Mutating a minibinder against a Paenibacillus RmlD-like protein

The starting design is an 84-residue minibinder with three helices and a trailing loop, set against an RmlD-like substrate binding domain-containing protein from Paenibacillus. All structures, gains, losses and ties here are computed rather than measured.

Target: MTAKERALRVIVTGTEGELGNTLVYGTNEPGIAVLGFSRSGMDVNDLEHCRQVVKRYQADAVIHCEPALPIRNVALAANEFGAKLVYVIQGDASEAEKEIGPLAHRAYIVQLDRELAHSPEPNKELSTFLVRLVLTDNYGLYQLSASGELAWHAFKQHKTWRSSVR

Starting binder: MSEEELKRVEELKAELKAAFEKMQENSGMTLYQLRRSKDPEDQKEYRKFMKNAKKIYKKLIAIVLDIDEDDVVNIFAVGDFRRQ

Predicted starting complex, target first:
Amino acid sequence: MTAKERALRVIVTGTEGELGNTLVYGTNEPGIAVLGFSRSGMDVNDLEHCRQVVKRYQADAVIHCEPALPIRNVALAANEFGAKLVYVIQGDASEAEKEIGPLAHRAYIVQLDRELAHSPEPNKELSTFLVRLVLTDNYGLYQLSASGELAWHAFKQHKTWRSSVR
Amino acid sequence: MSEEELKRVEELKAELKAAFEKMQENSGMTLYQLRRSKDPEDQKEYRKFMKNAKKIYKKLIAIVLDIDEDDVVNIFAVGDFRRQ
Repeated sequence: MTAKERALRVIVTGTEGELGNTLVYGTNEPGIAVLGFSRSGMDVNDLEHCRQVVKRYQADAVIHCEPALPIRNVALAANEFGAKLVYVIQGDASEAEKEIGPLAHRAYIVQLDRELAHSPEPNKELSTFLVRLVLTDNYGLYQLSASGELAWHAFKQHKTWRSSVR
Repeated sequence: MSEEELKRVEELKAELKAAFEKMQENSGMTLYQLRRSKDPEDQKEYRKFMKNAKKIYKKLIAIVLDIDEDDVVNIFAVGDFRRQ
């Protein structure tokens, strides 16, 4: 197997938090380079800035792991340039799916229960999980608990709209 | 990227992770906790880690992106972590 191709580039927003710090500094997954951005490095409230960052760095995926920061512009930029999206949430999964819109079919929505979201101890395992998701096509909703439970619901919508009506 | 450059990137990633783990072992704190601590010794450990981590990360990202290390500046806007 030739290794002359570039590493997969994973943008991480929200690097000021516990999980973001761990994603940037504490995660070592072969063939993946994590590009961590502060709020000033990638302004999620500015669509054009998000577009410039995703385009300039040729991101293969974006992990958005700060719930206080809006996702809309990040999702739009990721969708425009064909990047996968990992969207870490604590809230309602159906609202999260609406926020990311058409990108949902290439996204992993990772819903953390309250205990897991506020505990730094599991972040090493959680960060590894998030990065490894990018290596798969297993899109969908992932519900993770502090007890270690995982539920996965595929987002792949095989719309057979009206194949006979064309 | 050449095979040598990819190998170097993997070495730098391992070095960065090792530094991160050593900082946590030495301090008994996460990086987030260390940054927010008012204890002068914790701030010294934080600055020591960040100086080292920035050096390693700049080399890593410069290879990955094929750019000058000095152009990796926005990734390390570390002061913003404290102004939140």

The binder's first two helices lie along the target's Glu16 to Ile32 stretch, and its third reaches the strands around Arg9 and Leu35. Binder Leu16, Phe20, Leu31, Phe49 and Ala53 surround target Tyr25. Each design is compared with the baseline, the best sequence up to that point.

Design 1. L31F+L65V+F76H+A77R appears to compromise predicted binding severely, and no reliable complex emerges. Binder Leu31 originally rests on target Asn21 and Tyr25, and Leu65 on target Arg9 and Tyr57, while the two loop positions contribute little contact. Disturbing both leucines could be costly, but no single mutation can be blamed.

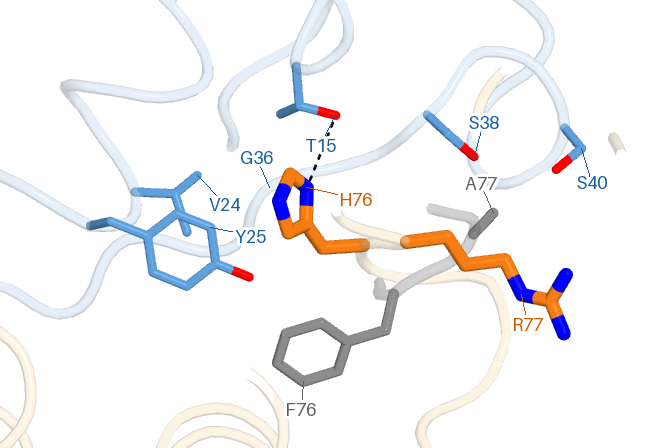
F76H and A77R near target Tyr25, Gly36, Ser38 and Ser40, with old side chains gray, new ones orange and target residues blue. In every panel, a dashed line is a polar contact in that particular model; a bond that most other predictions lack is treated as absent in the text.

Design 2. For L65I, the predicted change in binding is a decrease. The isoleucine still meets target Tyr57 but loses Arg9. Branching next to the backbone may shorten its reach and suit the third helix less well, so Leu65 stays.

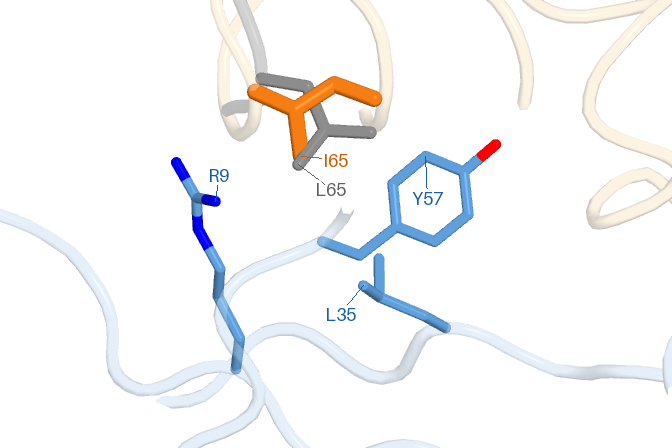
L65I with target Arg9, Leu35 and Tyr57.

Design 3. With F20M+M50L+I75V+F76L, the complex is expected to form far less readily, and its arrangement is uncertain. Binder Phe20 normally covers target Thr22, Tyr25 and Gly26, and Ile75 leans on Phe37; Met50 and Phe76 hardly engage. Trading a flat ring for flexible methionine is a plausible culprit, though it is not isolated.

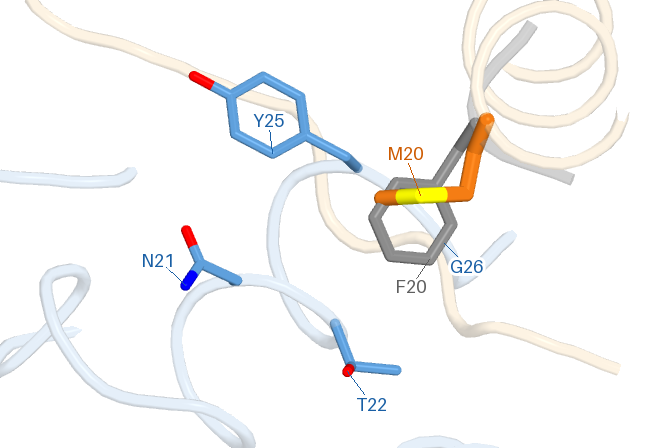
F20M, overlaid on the earlier design's pose, with target Asn21, Thr22, Tyr25 and Gly26.

Design 4. L65Y leaves modelled binding essentially unchanged. The tyrosine keeps target Arg9 and Tyr57, adds Leu35 and hydrogen bonds to the backbone of target Tyr57. Binder Met1 also forms a backbone hydrogen bond with target Glu5. The site evidently has room for a ring, but the extra contacts bring no clear benefit and the baseline stands.

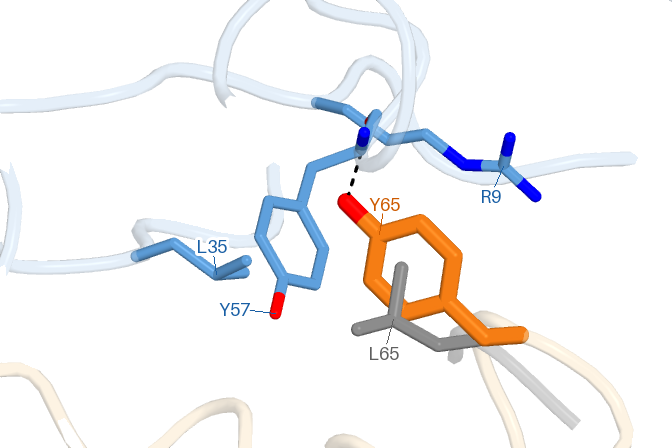
L65Y with target Arg9, Leu35 and Tyr57.

Design 5. For Y32V, the computed call is better. Valine stays against target Gly17 and Glu18 while giving up the tyrosine's contact with Glu16. The contacts alone don't explain the gain; perhaps a compact side chain sits more easily where the target's helix begins. Y32V enters the baseline.

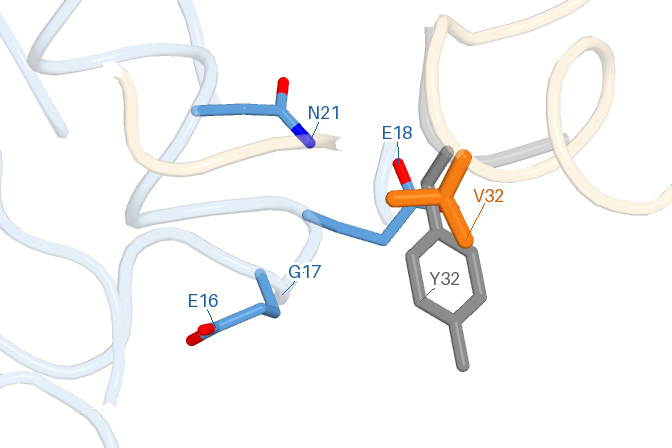
Y32V with target Glu16, Gly17, Glu18 and Asn21.

Design 6. The V32F+Y57R+V72E+A77D variant is predicted to bind much more weakly than the baseline. Arginine at binder position 57 keeps the hydrogen bond to target Gly36 but loses the one to Val34, along with the packing on Val24. Binder Phe20 also slips off target Thr22. Phe32 meets the same residues as valine, and the new acids barely engage. Losing the tyrosine's mix of packing and hydrogen bonding may matter, as may the renewed bulk at 32.

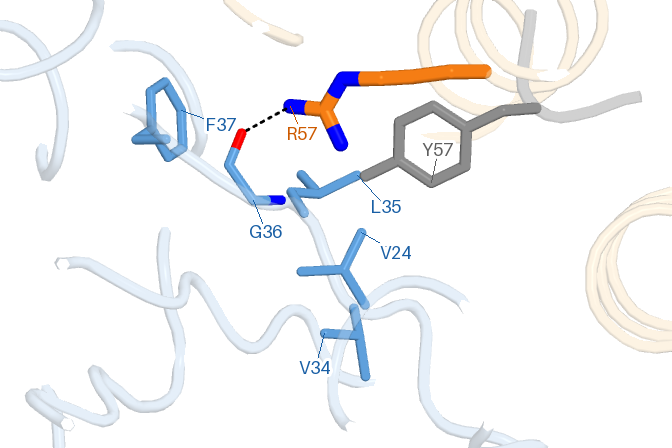
Y57R with target Val24, Val34, Leu35, Gly36 and Phe37.

Design 7. F76L appears neutral in the prediction. The phenylalanine only brushes target Gly36 and Ser38, whereas leucine settles against Phe37. Either hydrophobic side chain seems acceptable in this loop, and the baseline keeps Phe76.

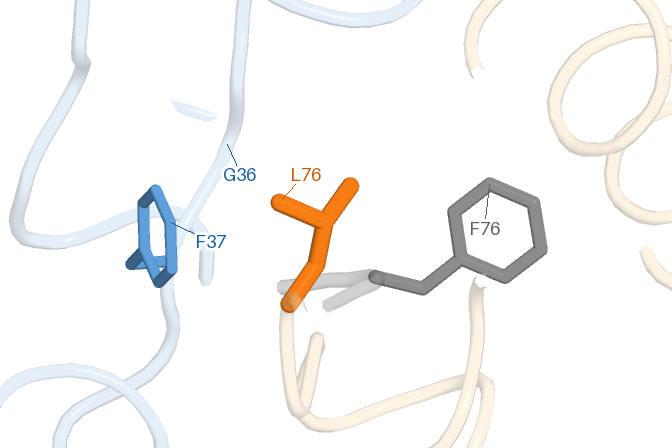
F76L with target Gly36 and Phe37, the old binder overlaid on the new pose.

Design 8. K13W gives a large decrease in predicted binding, with no trustworthy docked structure. Binder Lys13 lies against target Asn28 and hydrogen bonds to the backbone of Glu29 and Ile32. A slender chain ending in an amine is well suited to reaching backbone carbonyls, and a bulky indole probably cannot do that job.

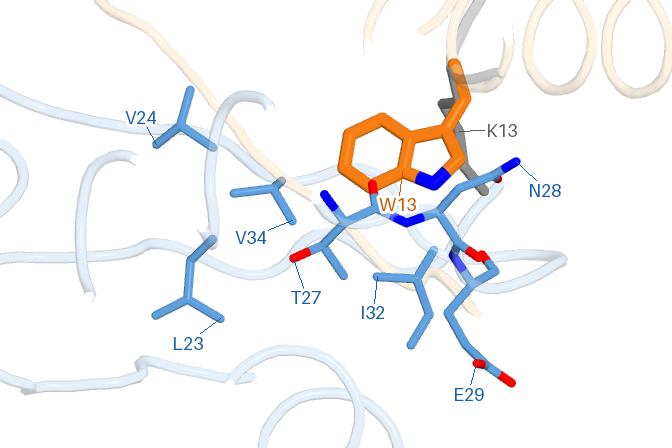
K13W, overlaid on the earlier design's pose, with target Asn28, Glu29, Ile32 and Val34.

Design 9. If the binder takes V73P, the complex is expected to form more readily. Valine has no consistent target contact, and proline only grazes target Tyr57. Nearby, however, binder Val64 gains target Arg9, Ile75 gains Gly41 and Phe76 gains target Tyr57. Proline restricts the backbone, so it may hold the loop in a shape that presents its neighbours well. It is carried forward.

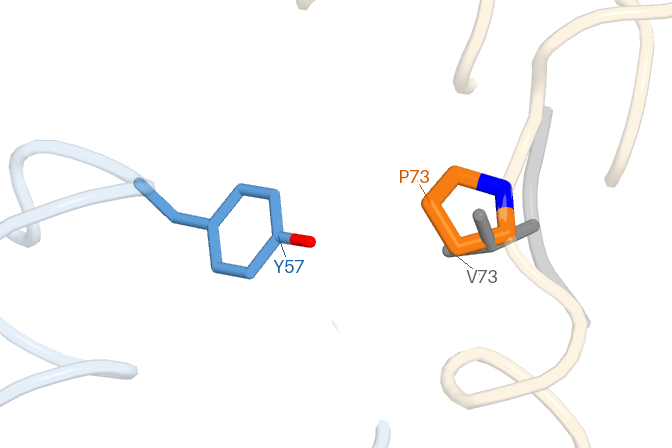
V73P with target Tyr57.

Design 10. The modelled outcome of E10L+M50F+L65V+V78L is a decline in binding. Binder Glu10 packs on target Pro30 and hydrogen bonds to the Gly31 backbone; leucine cannot make that bond and barely reaches the loop. Phe50 finds no stable partner, while positions 65 and 78 keep target Tyr57 and Tyr25, respectively. The lost bond is a suspect, but so is valine at 65, which branches like the isoleucine of design 2.

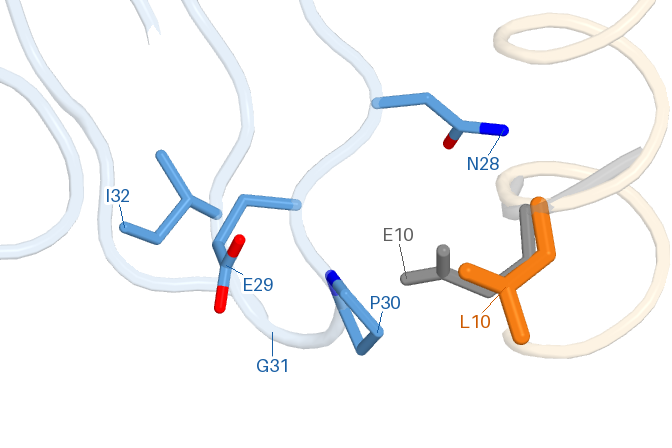
E10L with target Asn28, Glu29, Pro30, Gly31 and Ile32.

Design 11. For K54N+I75E+F76L+A77Y, the prediction comes out better. Binder Asn54 hydrogen bonds to target Tyr25, where lysine had no lasting contact. Glu75 keeps isoleucine's packing on target Phe37, Gly41 and Tyr57 and adds a hydrogen bond to that tyrosine. Leu76 adds target Leu35 to its Phe37 and Tyr57 contacts, while Tyr77 remains peripheral. Polar partners for the target's tyrosines make chemical sense, but the credit belongs to the set, and all four join the baseline.

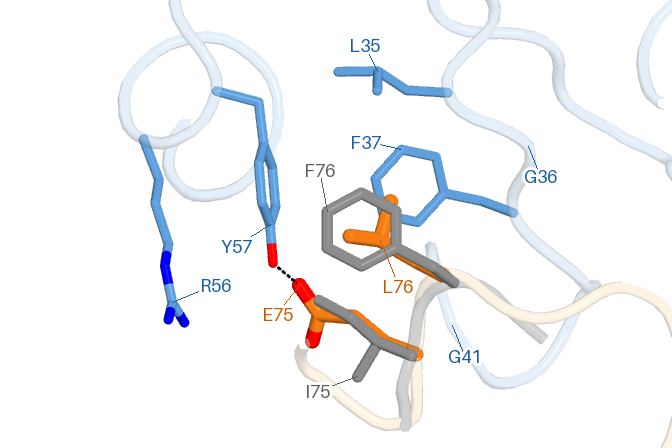
I75E and F76L with target Leu35, Gly36, Phe37, Gly41, Arg56 and Tyr57.

Design 12. E10G+K17N+L31R+L76M is expected to bind far more weakly. Glycine gives up Glu10's hold on target Pro30 and Gly31. Asn17 stays on target Gly26 and removes a positive charge near target Lys124, which ought to help if anything. Arg31 and Met76 keep their predecessors' partners, though binder Glu75 stops packing on target Tyr57. The lost loop contacts, or a charge placed in the nonpolar cluster around target Tyr25, could account for the drop.

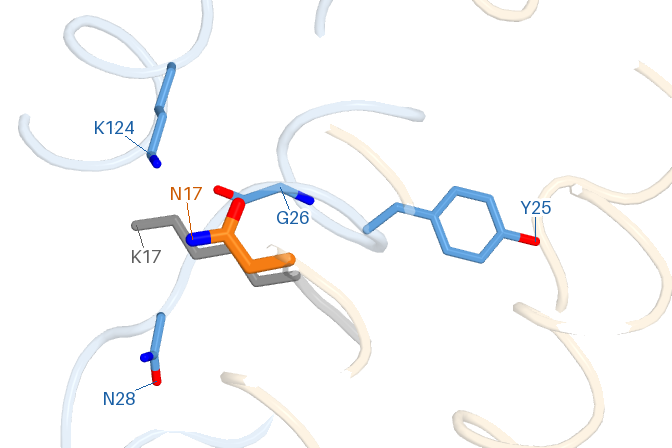
K17N with target Tyr25, Gly26, Asn28 and Lys124.

Design 13. A14R+L16F+L31Q+A53V appears to weaken modelled binding. Binder Gln31 hydrogen bonds to target Asn21 but leaves Tyr25, Val53 also loses Tyr25, and Phe20 comes off Thr22 and Gly26. Arg14 barely engages. Phe16 adds target Val24, and binder Lys17 and Gln24 pick up Tyr25, but this rearranged cluster seems a poor substitute for the original fit.

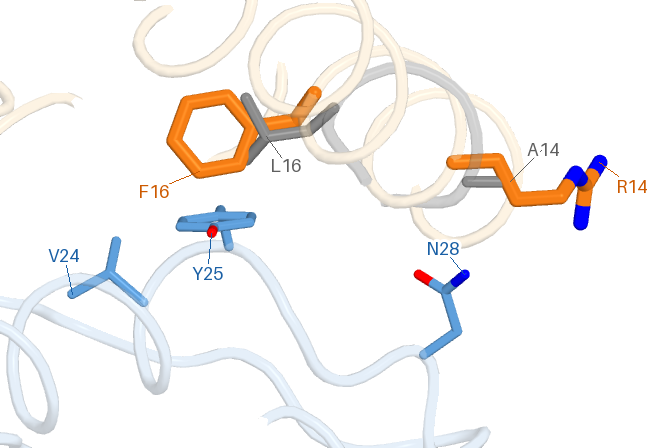
L16F and A14R with target Val24, Tyr25 and Asn28.

Design 14. A14Y+N54W+V64I+L76W produces a steep decrease in computed binding. Binder Trp54 lacks asparagine's hydrogen bond to target Tyr25, Trp76 loses Leu35, and neighbouring Glu75 pulls away from target Phe37 and Tyr57. Ile64 retains the backbone hydrogen bond to target Arg9 and adds packing there, while Tyr14 only skims Asn28. The tryptophans may be too large, although neither is tested alone.

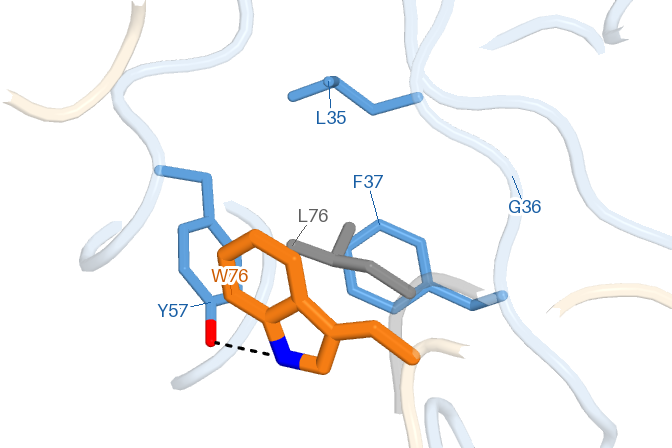
L76W with target Leu35, Gly36, Phe37 and Tyr57.

Design 15. With F20E, the complex is predicted to form much less readily, and no dependable binding arrangement is found. This mutation isolates the binder ring that covers target Thr22, Tyr25 and Gly26. Glutamate offers no comparable flat surface, and burying its charge would probably be expensive.

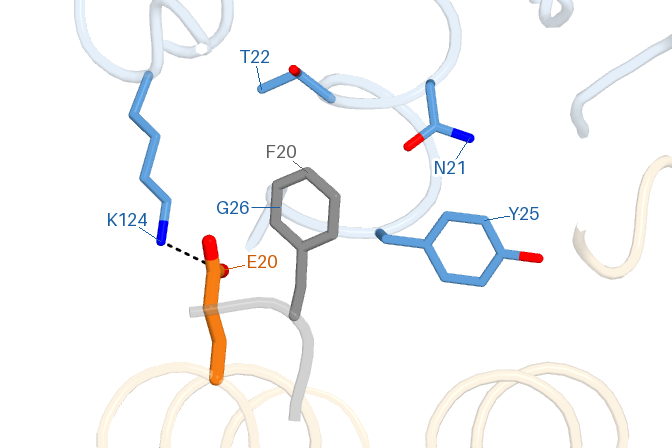
F20E with target Asn21, Thr22, Tyr25, Gly26 and Lys124.

Design 16. E75G brings no clear change in predicted binding. Glycine loses the hydrogen bond and packing with target Tyr57 and only brushes Phe37 and Gly41, while binder Val78 gains target Asn21. Glu75 therefore looks dispensable, which cautions against crediting its hydrogen bond for design 11. The baseline is retained.

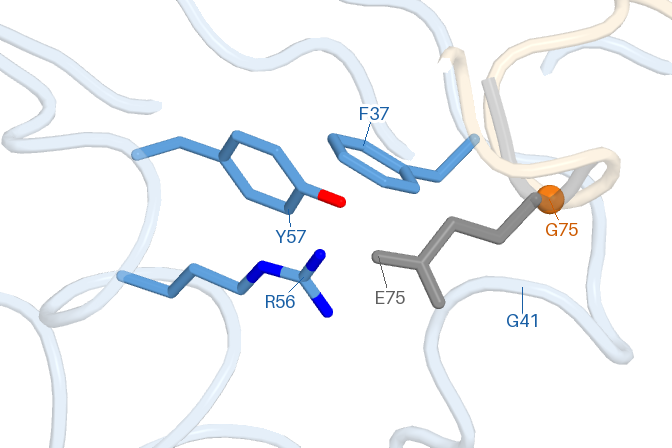
E75G with target Phe37, Gly41, Arg56 and Tyr57.

The best overall is design 11, carrying Y32V+K54N+V73P+I75E+F76L+A77Y. It is predicted to bind far better than the start, with a confidently modelled interface.

Final binder: MSEEELKRVEELKAELKAAFEKMQENSGMTLVQLRRSKDPEDQKEYRKFMKNANKIYKKLIAIVLDIDEDDVPNELYVGDFRRQ

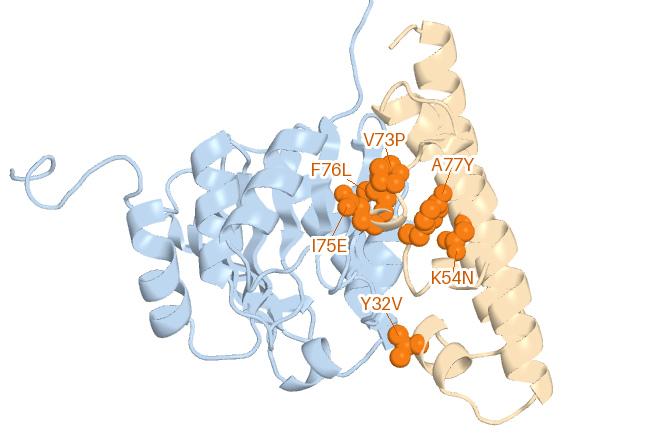
The whole final complex, with the target pale blue, the binder pale orange and side chains that differ from the start as orange spheres.

For this target, the predictions favor a close, mostly nonpolar fit around its Tyr25, edged by hydrogen bonds to its backbone. On the binder, single mutations give the clearest support to an aromatic Phe20, a slender hydrogen-bonding Lys13, a compact Val32, a rigid Pro73, and leucine or tyrosine at 65. Grouped mutations suggest, less firmly, keeping Glu10 and Tyr57 for their backbone bonds, Leu31 and a small Ala53 against the target's Tyr25, and Asn54 as its polar partner. Position 76 accepts leucine or phenylalanine, and 75 needs no particular side chain among those tried alone.

The predictions argue against charge at 20, bulk at 13 and branching next to the backbone at 65, and more tentatively against polar residues at 31 and tryptophan at 54 or 76. Added contacts alone do not reliably improve predicted binding.